Fitting a helical minibinder to Spirosoma gamma-glutamylcyclotransferase

This site on a gamma-glutamylcyclotransferase from Spirosoma poses a mixed chemical problem. Small nonpolar and uncharged polar side chains line its helices, while tyrosines and acidic residues cluster alongside. A binder must bury nonpolar surface without stranding polar groups that would otherwise bond to water.

Target sequence: MGSRPTHLFVYGTLRVTFTNPAAVQLRQVCQYVGEGLMPGRLYDLGDYPGAIHLPTAHALVHGSVYALLTAPDALLATLDSYEGVNTPPDPADEYRRESVLISLPNQRIDCWVYLYNQAITDQHCIEAGDYVQYLEA

Starting binder, 66 residues: QRRRRRRRRRRFEIVFAALETLGVKDREILVSAMEAIVEFFDEQDDEDITPESVRAKTREIVEELQ

Folding the sequences together gives this model.
Amino acid sequence: MGSRPTHLFVYGTLRVTFTNPAAVQLRQVCQYVGEGLMPGRLYDLGDYPGAIHLPTAHALVHGSVYALLTAPDALLATLDSYEGVNTPPDPADEYRRESVLISLPNQRIDCWVYLYNQAITDQHCIEAGDYVQYLEA
Amino acid sequence: QRRRRRRRRRRFEIVFAALETLGVKDREILVSAMEAIVEFFDEQDDEDITPESVRAKTREIVEELQ
Repeated sequence: MGSRPTHLFVYGTLRVTFTNPAAVQLRQVCQYVGEGLMPGRLYDLGDYPGAIHLPTAHALVHGSVYALLTAPDALLATLDSYEGVNTPPDPADEYRRESVLISLPNQRIDCWVYLYNQAITDQHCIEAGDYVQYLEA
Repeated sequence: QRRRRRRRRRRFEIVFAALETLGVKDREILVSAMEAIVEFFDEQDDEDITPESVRAKTREIVEELQ
């Protein structure tokens, strides 16, 4: 499947526009690259969103792309713990971390993404795929 | 699992807020502190992890790294 990603795509409360302590610290330890798009759908899970990757869908999920700089494995371990991603993977985990090809205006970058890991049943779909826009409405 | 994730998220928000309050700007120190706090969480019983203990441990780790 190719090389290990050196970037992270976030579509929820860690996006560049957020001012919570986690988002602030992420910007401290990474380099913001720009906004990206993932083919998929975005769902409101209550206090935070979850996305599924749909490589052939028209629907797009909006997010922020960060370049991983210092000690990327240690940072990823922190984010895994923050998101509740187990090693080894547990089917009951709410999220899983996968490599996904993300589109930016002038390039495509393989990024780590925390994807929703449970079935979509009756969760509310955020049709525009943009959590920042959704929270402003 | 959702309750456990929400509790874990709250603990990390305390860590991140403490790092900001302590004024840590060095990326290597920040990531090292984050790594050490993950190990601390893995070693403790869930009921023993309090907001006060998280803040104290974060400060301790930062002081040791500086």

No binder here has been made or assayed; every structure and binding effect is computed. Each variant carries several binder mutations and is compared with the parent, the best design so far.

1. The mutations are p.Gln1Glu, p.Arg6Gln, p.Arg9Ala and p.Phe16Val. In the parent, Gln1 grazes target Ala92, Arg6 forms a salt bridge with target Asp47, and Arg9 hydrogen-bonds to target Thr13 and Tyr82. Phe16 lies against target Pro21, Ala22, Gln25 and Tyr82. With these mutations in place, predicted binding falls steeply, and no reliable binding geometry emerges. Shortening Arg9 and Phe16 together plausibly leaves the target's Tyr82 unsupported.

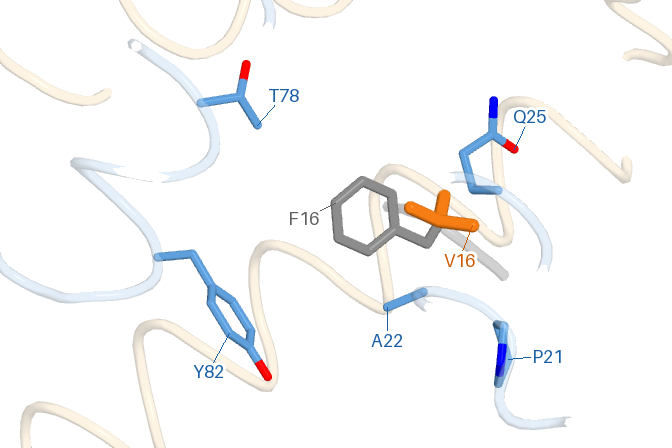
The p.Phe16Val site with target Pro21, Ala22, Gln25 and Tyr82; close-ups show old side chains in gray, new ones in orange and target residues in blue. Only one of the repeated predictions is pictured each time, with dashes for its possible hydrogen bonds; the discussion ignores those that don't recur across predictions.

2. This variant combines p.Arg9Lys, p.Glu20Ala, p.Glu28Gln and p.Leu30Glu. Arg9 bonds to target Thr13 and Tyr82, Glu20 skims the target helix around Val24, Glu28 meets target Thr70, and Leu30 covers target Gln28 and Val29. Against the parent, the variant loses heavily on predicted affinity, and its placement is uncertain. Lysine keeps arginine's charge but lacks its flat hydrogen-bonding group, and a carboxylate beside target Val29 may also be costly.

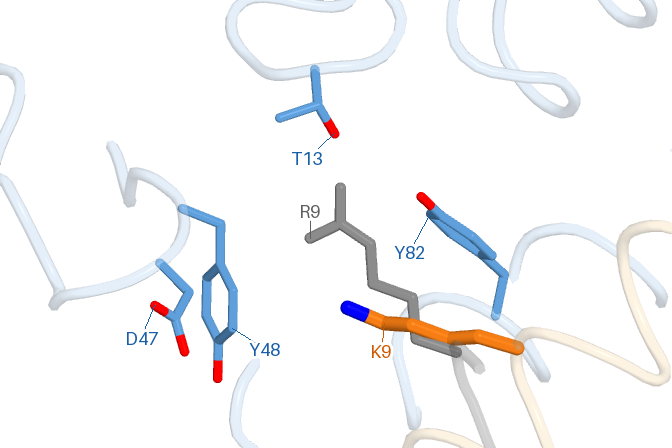
The p.Arg9Lys site with target Thr13, Asp47, Tyr48 and Tyr82.

3. In p.Arg6Asp, p.Phe16Leu and p.Glu35Met, the outgoing residues touch target Asp47, the patch between Pro21 and Tyr82, and Ala74, respectively. The resulting design is modelled as a much looser binder than the parent. Met35 still meets target Ala74, but Asp6 has no lasting partner, and Arg8 loses its bond to the target's Ser81 backbone. Leu16 no longer reaches target Tyr82, suggesting that leucine is too small to span the patch.

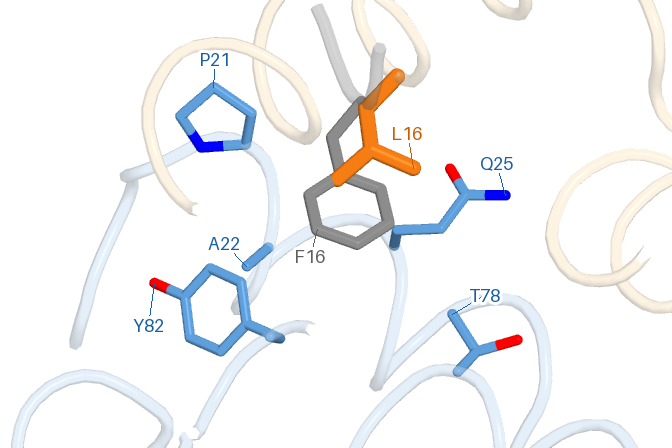
The p.Phe16Leu site with target Pro21, Ala22, Gln25 and Tyr82.

4. Here the mutations are p.Arg5Trp, p.Arg6Lys, p.Arg9Phe and p.Glu20Leu. Arg5 bonds to target Tyr48 and Glu83 and rests against Glu94 and Tyr95. Arg6 pairs with target Asp47, Arg9 bonds to target Thr13 and Tyr82, and Glu20 makes only glancing contact. All told, the variant is predicted to bind far more weakly, with no dependable docking. Aromatic rings offer packing surface but probably cannot replace positive charge in this acidic region.

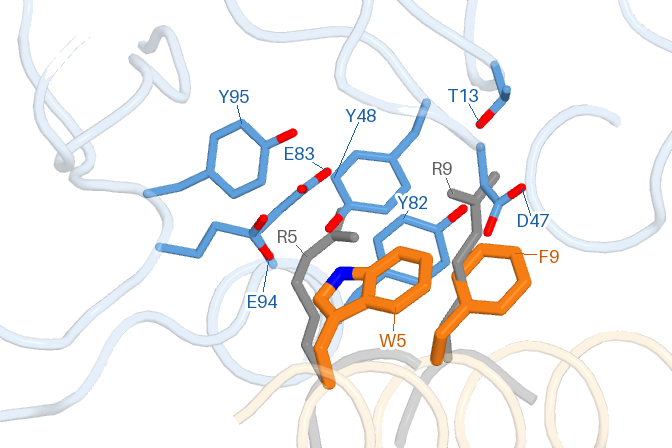
The p.Arg5Trp and p.Arg9Phe sites with target Tyr48, Tyr82, Glu83 and Glu94.

5. The next set is p.Arg6Glu, p.Glu13Asp, p.Lys25Thr and p.Glu43Ala. Arg6 pairs with target Asp47, Glu13 brushes target Pro21 and Tyr82, Lys25 brushes target Gln28, and Glu43 has no stable partner. Think of this set as roughly neutral for predicted binding; the parent stays. Glu6, Asp13 and Thr25 touch the target only lightly, and Ala43 remains unpaired. The salt bridge to target Asp47 therefore looks dispensable.

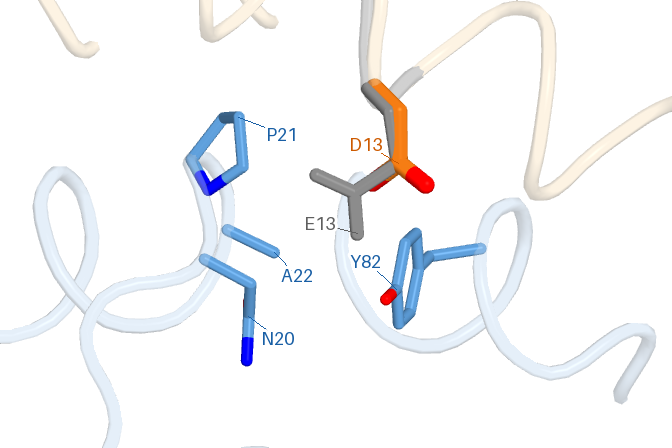
The p.Glu13Asp site with target Asn20, Pro21, Ala22 and Tyr82.

6. This variant joins p.Phe12Leu, p.Glu13Asp and p.Arg27Pro. Phe12 covers target Thr78, Ser81 and Tyr82, and Glu13 grazes target Pro21 and Tyr82. Arg27 bonds to the target's Gln28 backbone and leans on Val29 and Leu69. What the trio does is boost predicted binding, and all three mutations carry forward. Leu12 retains target Ser81 and Tyr82, while Phe16 picks up target Thr78. Asp13 now hydrogen-bonds to target Tyr82, and Pro27 sits against target Val29 and Thr70. Proline suits the start of a helix and may help seat helix 2. Asp13 also appeared in the neutral variant 5, so any benefit from it probably depends on context.

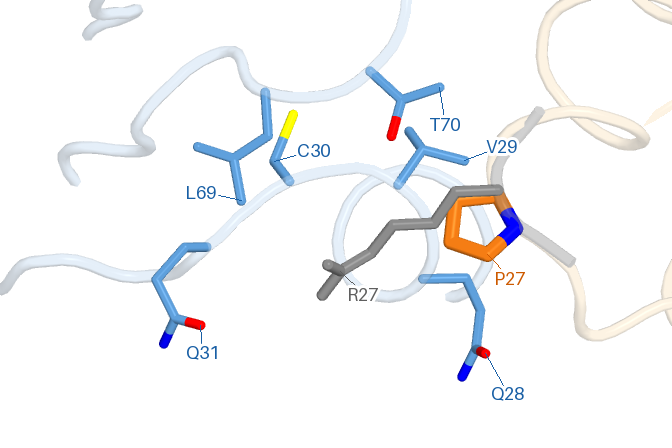
The p.Arg27Pro site with target Gln28, Val29, Leu69 and Thr70.

7. The mutations are p.Arg5Asn, p.Arg9Val, p.Asp13Leu and p.Met34Ile. Arg5 forms salt bridges with target Glu83 and Glu94, Arg9 and Asp13 bond to target Tyr82, and Met34 rests on target Thr78. With these in place, computed binding drops sharply, and the complex cannot be modelled reliably. The likely cause is the removal of so much of the polar network at once.

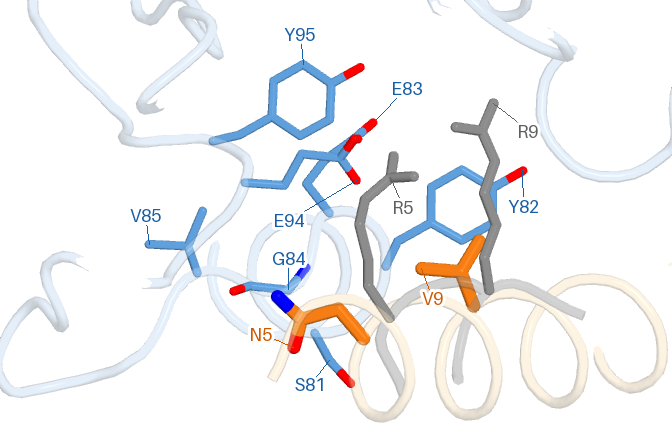
The p.Arg5Asn and p.Arg9Val sites, laid onto the parent's pose, with target Tyr82, Glu83 and Glu94.

8. Consider p.Arg6Glu, p.Arg11Leu, p.Leu30Ala and p.Val31Ile. Arg6 pairs with target Asp47, Arg11 has no regular partner, and Leu30 covers target Gln28 and Val29. Val31 nestles among target Val29, Thr70, Ala71, Ala74 and Leu75. Against the parent, this variant wins on predicted affinity, and all four mutations are kept. Ile31 meets the same residues as valine, perhaps filling the hollow more fully. Ala30 makes only faint contact, and Leu11 stays unpaired. Glu6 and Arg2 now hydrogen-bond to target Tyr48, Arg8 bonds to target Ser81, and Leu19 meets target Gln25. No single mutation can be credited.

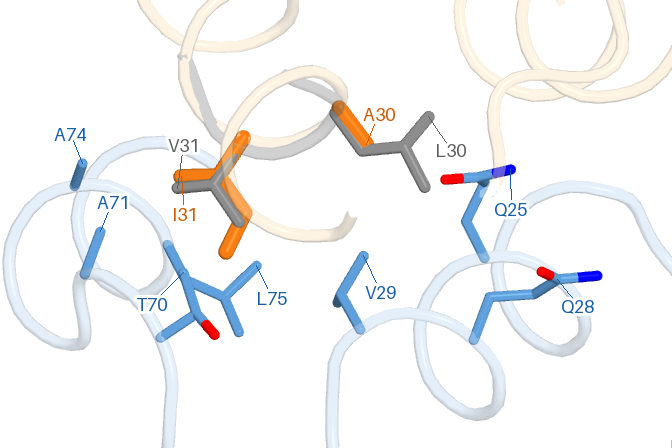
The p.Val31Ile and p.Leu30Ala sites with target Val29, Thr70, Ala74 and Leu75.

9. Under evaluation are p.Arg2Gln, p.Glu6Val, p.Arg9Ile and p.Leu12Pro. Arg2 and Glu6 bond to target Tyr48, with Arg2 also pairing with target Glu94, while Arg9 and Leu12 lie against target Tyr82. The result is predicted to be a far looser binder, without a trustworthy placement. Besides the lost charges, a proline within helix 1 probably distorts the backbone that presents these side chains.

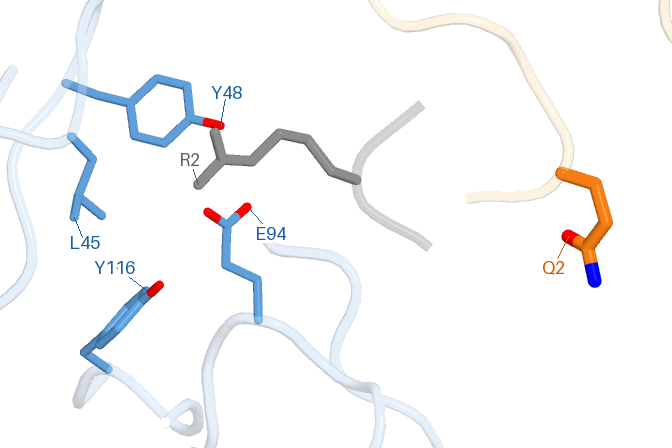
The p.Arg2Gln site, laid onto the parent's pose, with target Leu45, Tyr48 and Glu94.

10. This variant carries p.Arg5Lys, p.Arg8Tyr, p.Asp13Glu and p.Ile31Asn. Arg5 links target Tyr48, Glu83 and Glu94, Arg8 bonds to target Ser81, Asp13 bonds to target Tyr82, and Ile31 fills the hollow by target Leu75. All told, it is expected to bind much more weakly, and its position is unresolved. Lysine may not reproduce arginine's spread of bonds, and asparagine would bring a polar amide into largely nonpolar surroundings.

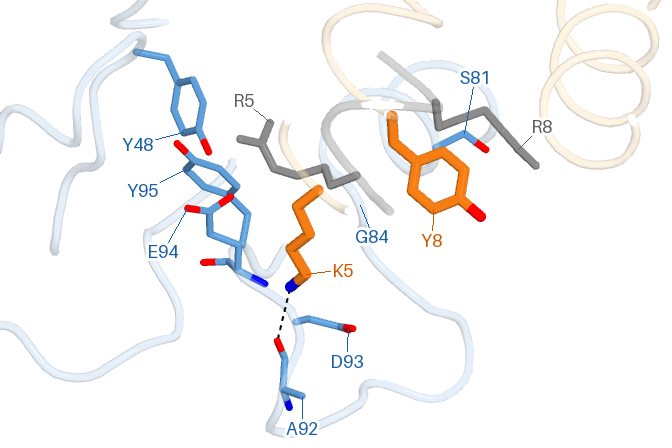
The p.Arg5Lys and p.Arg8Tyr sites with target Tyr48, Ser81, Glu94 and Tyr95.

11. The mutations are p.Leu19Lys, p.Ile31Val and p.Val38Phe. Leu19 touches target Gln25, Ile31 occupies the hollow by target Leu75, and Val38 meets target Thr78 and Ser81. Think of the set as a major downgrade to predicted binding, with no convincing complex. Valine served at position 31 in earlier parents, so crowding by Phe38 or the charge of Lys19 is a likelier cause.

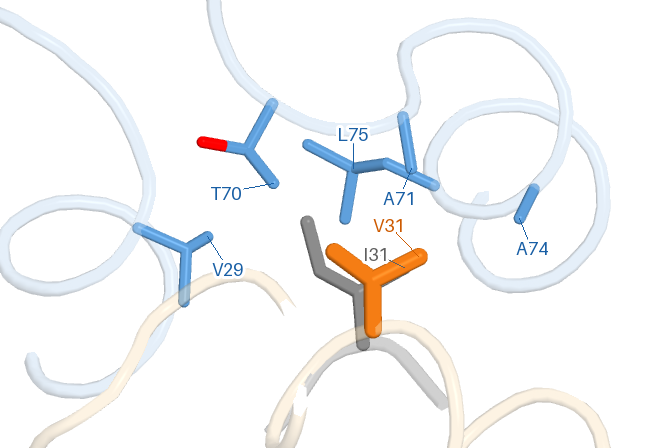
The p.Ile31Val site, laid onto the parent's pose, with target Val29, Ala71, Ala74 and Leu75.

12. Next come p.Arg2Trp, p.Arg5Pro, p.Ala17Gly and p.Leu19Arg. Both arginines engage target Tyr48 and Glu94, Ala17 touches target Pro21, and Leu19 touches target Gln25. What these mutations do is greatly reduce predicted binding, leaving the docking in doubt. The arginines' salt bridges are no longer possible, and proline and glycine may both destabilize helix 1.

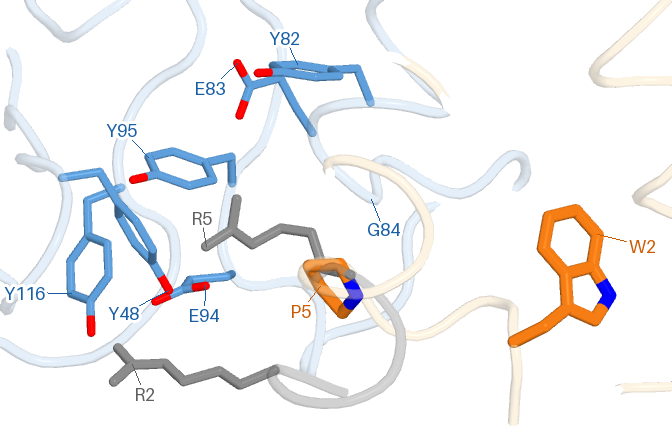
The p.Arg5Pro and p.Arg2Trp sites, laid onto the parent's pose, with target Tyr48, Glu83 and Glu94.

13. This variant introduces p.Phe16Tyr, p.Ala30Tyr, p.Ile31Met and p.Val38Ile. Phe16 spans target Pro21 to Tyr82, including Thr78, and Ala30 skims target Gln25 and Val29. Ile31 fills its hollow, and Val38 meets target Thr78 and Ser81. With these in place, modelled binding falls a long way. Tyr30 gains packing on target Gln25, Gln28 and Val29, and Met31 keeps isoleucine's partners. However, Tyr16 loses target Thr78, Ile38 loses target Ser81, and Asp13, Ala17 and Leu19 all lose packing. The added bulk may prop the binder away from the surface.

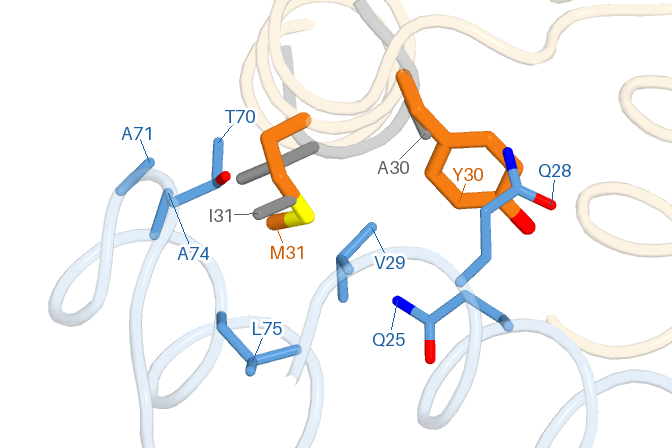
The p.Ile31Met and p.Ala30Tyr sites with target Gln25, Gln28, Val29 and Leu75.

14. The mutations p.Arg9Tyr, p.Phe16Met, p.Leu19Gln and p.Val38Pro replace residues touching target Tyr82, the Pro21 patch, Gln25, and Thr78 with Ser81, respectively. Against the parent, the variant loses badly on computed affinity and finds no well-defined orientation. Methionine lacks phenylalanine's rigid, flat face, and proline may kink helix 2, although the effects cannot be separated.

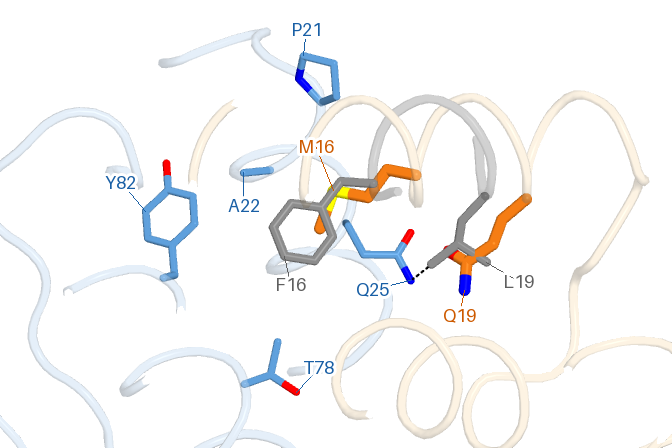
The p.Phe16Met and p.Leu19Gln sites with target Pro21, Gln25, Thr78 and Tyr82.

15. Under evaluation are p.Arg3Glu, p.Arg10Glu, p.Glu35Leu and p.Ser53Gln. Glu35 grazes target Ala74 and Thr78, while the other three have no persistent target contact. The result is predicted to be a tighter binder, and it becomes the parent with all four mutations. Leu35 settles against target Ala74, a nonpolar neighbor that plausibly suits it better than a carboxylate. Glu3, Glu10 and Gln53 remain unpaired, so contacts cannot explain any contribution from them. The glutamates might ease repulsion within the arginine-rich helix 1.

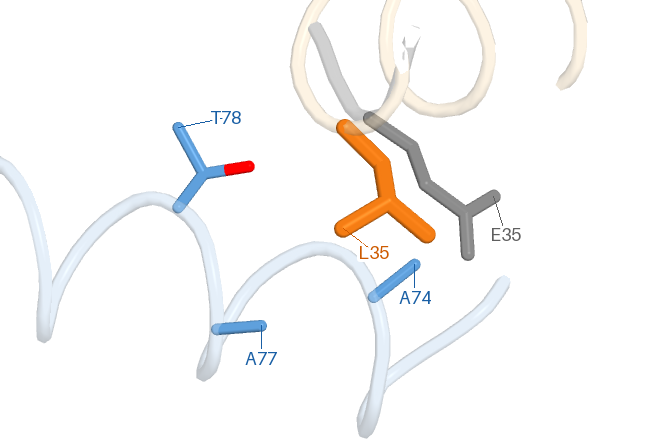
The p.Glu35Leu site with target Ala74, Ala77 and Thr78.

16. This variant combines p.Leu12Arg, p.Phe16Trp and p.Ile31Gly. Leu12 lies on target Ser81 and Tyr82, Phe16 covers the Pro21 patch, and Ile31 fills the hollow by target Leu75. All told, it is predicted to bind far more weakly, with no credible bound arrangement. Glycine would empty the hollow, while arginine and tryptophan may crowd the target's Tyr82.

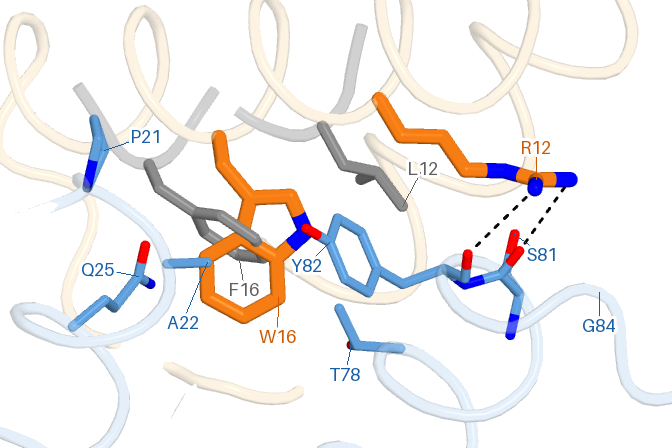
The p.Phe16Trp and p.Leu12Arg sites with target Pro21, Thr78, Ser81 and Tyr82.

The best design is variant 15, which accumulates the mutations of variants 6, 8 and 15. It is predicted to bind far better than the starting binder, through a confidently modelled interface.

Final sequence: QRERRERRRELLDIVFAALETLGVKDPEIAISAMLAIVEFFDEQDDEDITPEQVRAKTREIVEELQ

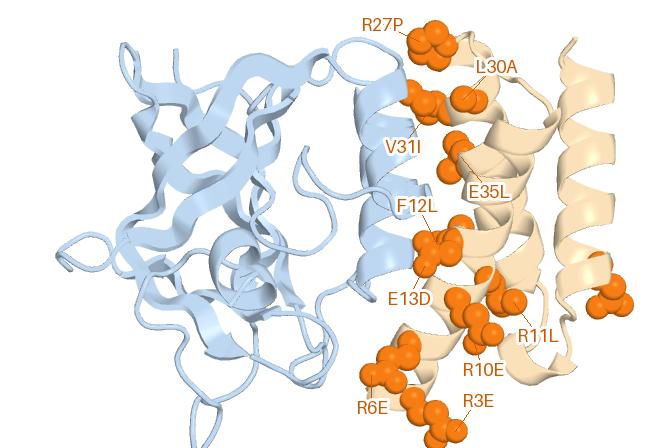
The final complex, with the target in pale blue, the binder in pale orange and side chains that differ from the start as orange spheres.

For this target, the predictions favor a polar anchor beside a closely fitted nonpolar face. On the binder, Arg2, Arg5 and Arg9 pair with the target's acidic Glu83 and Glu94. Glu6 hydrogen-bonds to target Tyr48, Arg8 to target Ser81, Asp13 to target Tyr82, and Glu20 to target Gln25 and Gln28. Every variant replacing Arg5, Arg9 or Phe16 fares much worse in the models, though always alongside other mutations.

On the nonpolar face, the predictions favor phenylalanine at binder position 16, a branched aliphatic residue at 31, and moderate side chains such as Leu12, Leu19, Met34, Leu35 and Val38. Pro27 fits near the start of helix 2. They disfavor proline inside the contacting helices, polar or missing side chains at 31, and combinations that add bulk at 16, 30 and 38.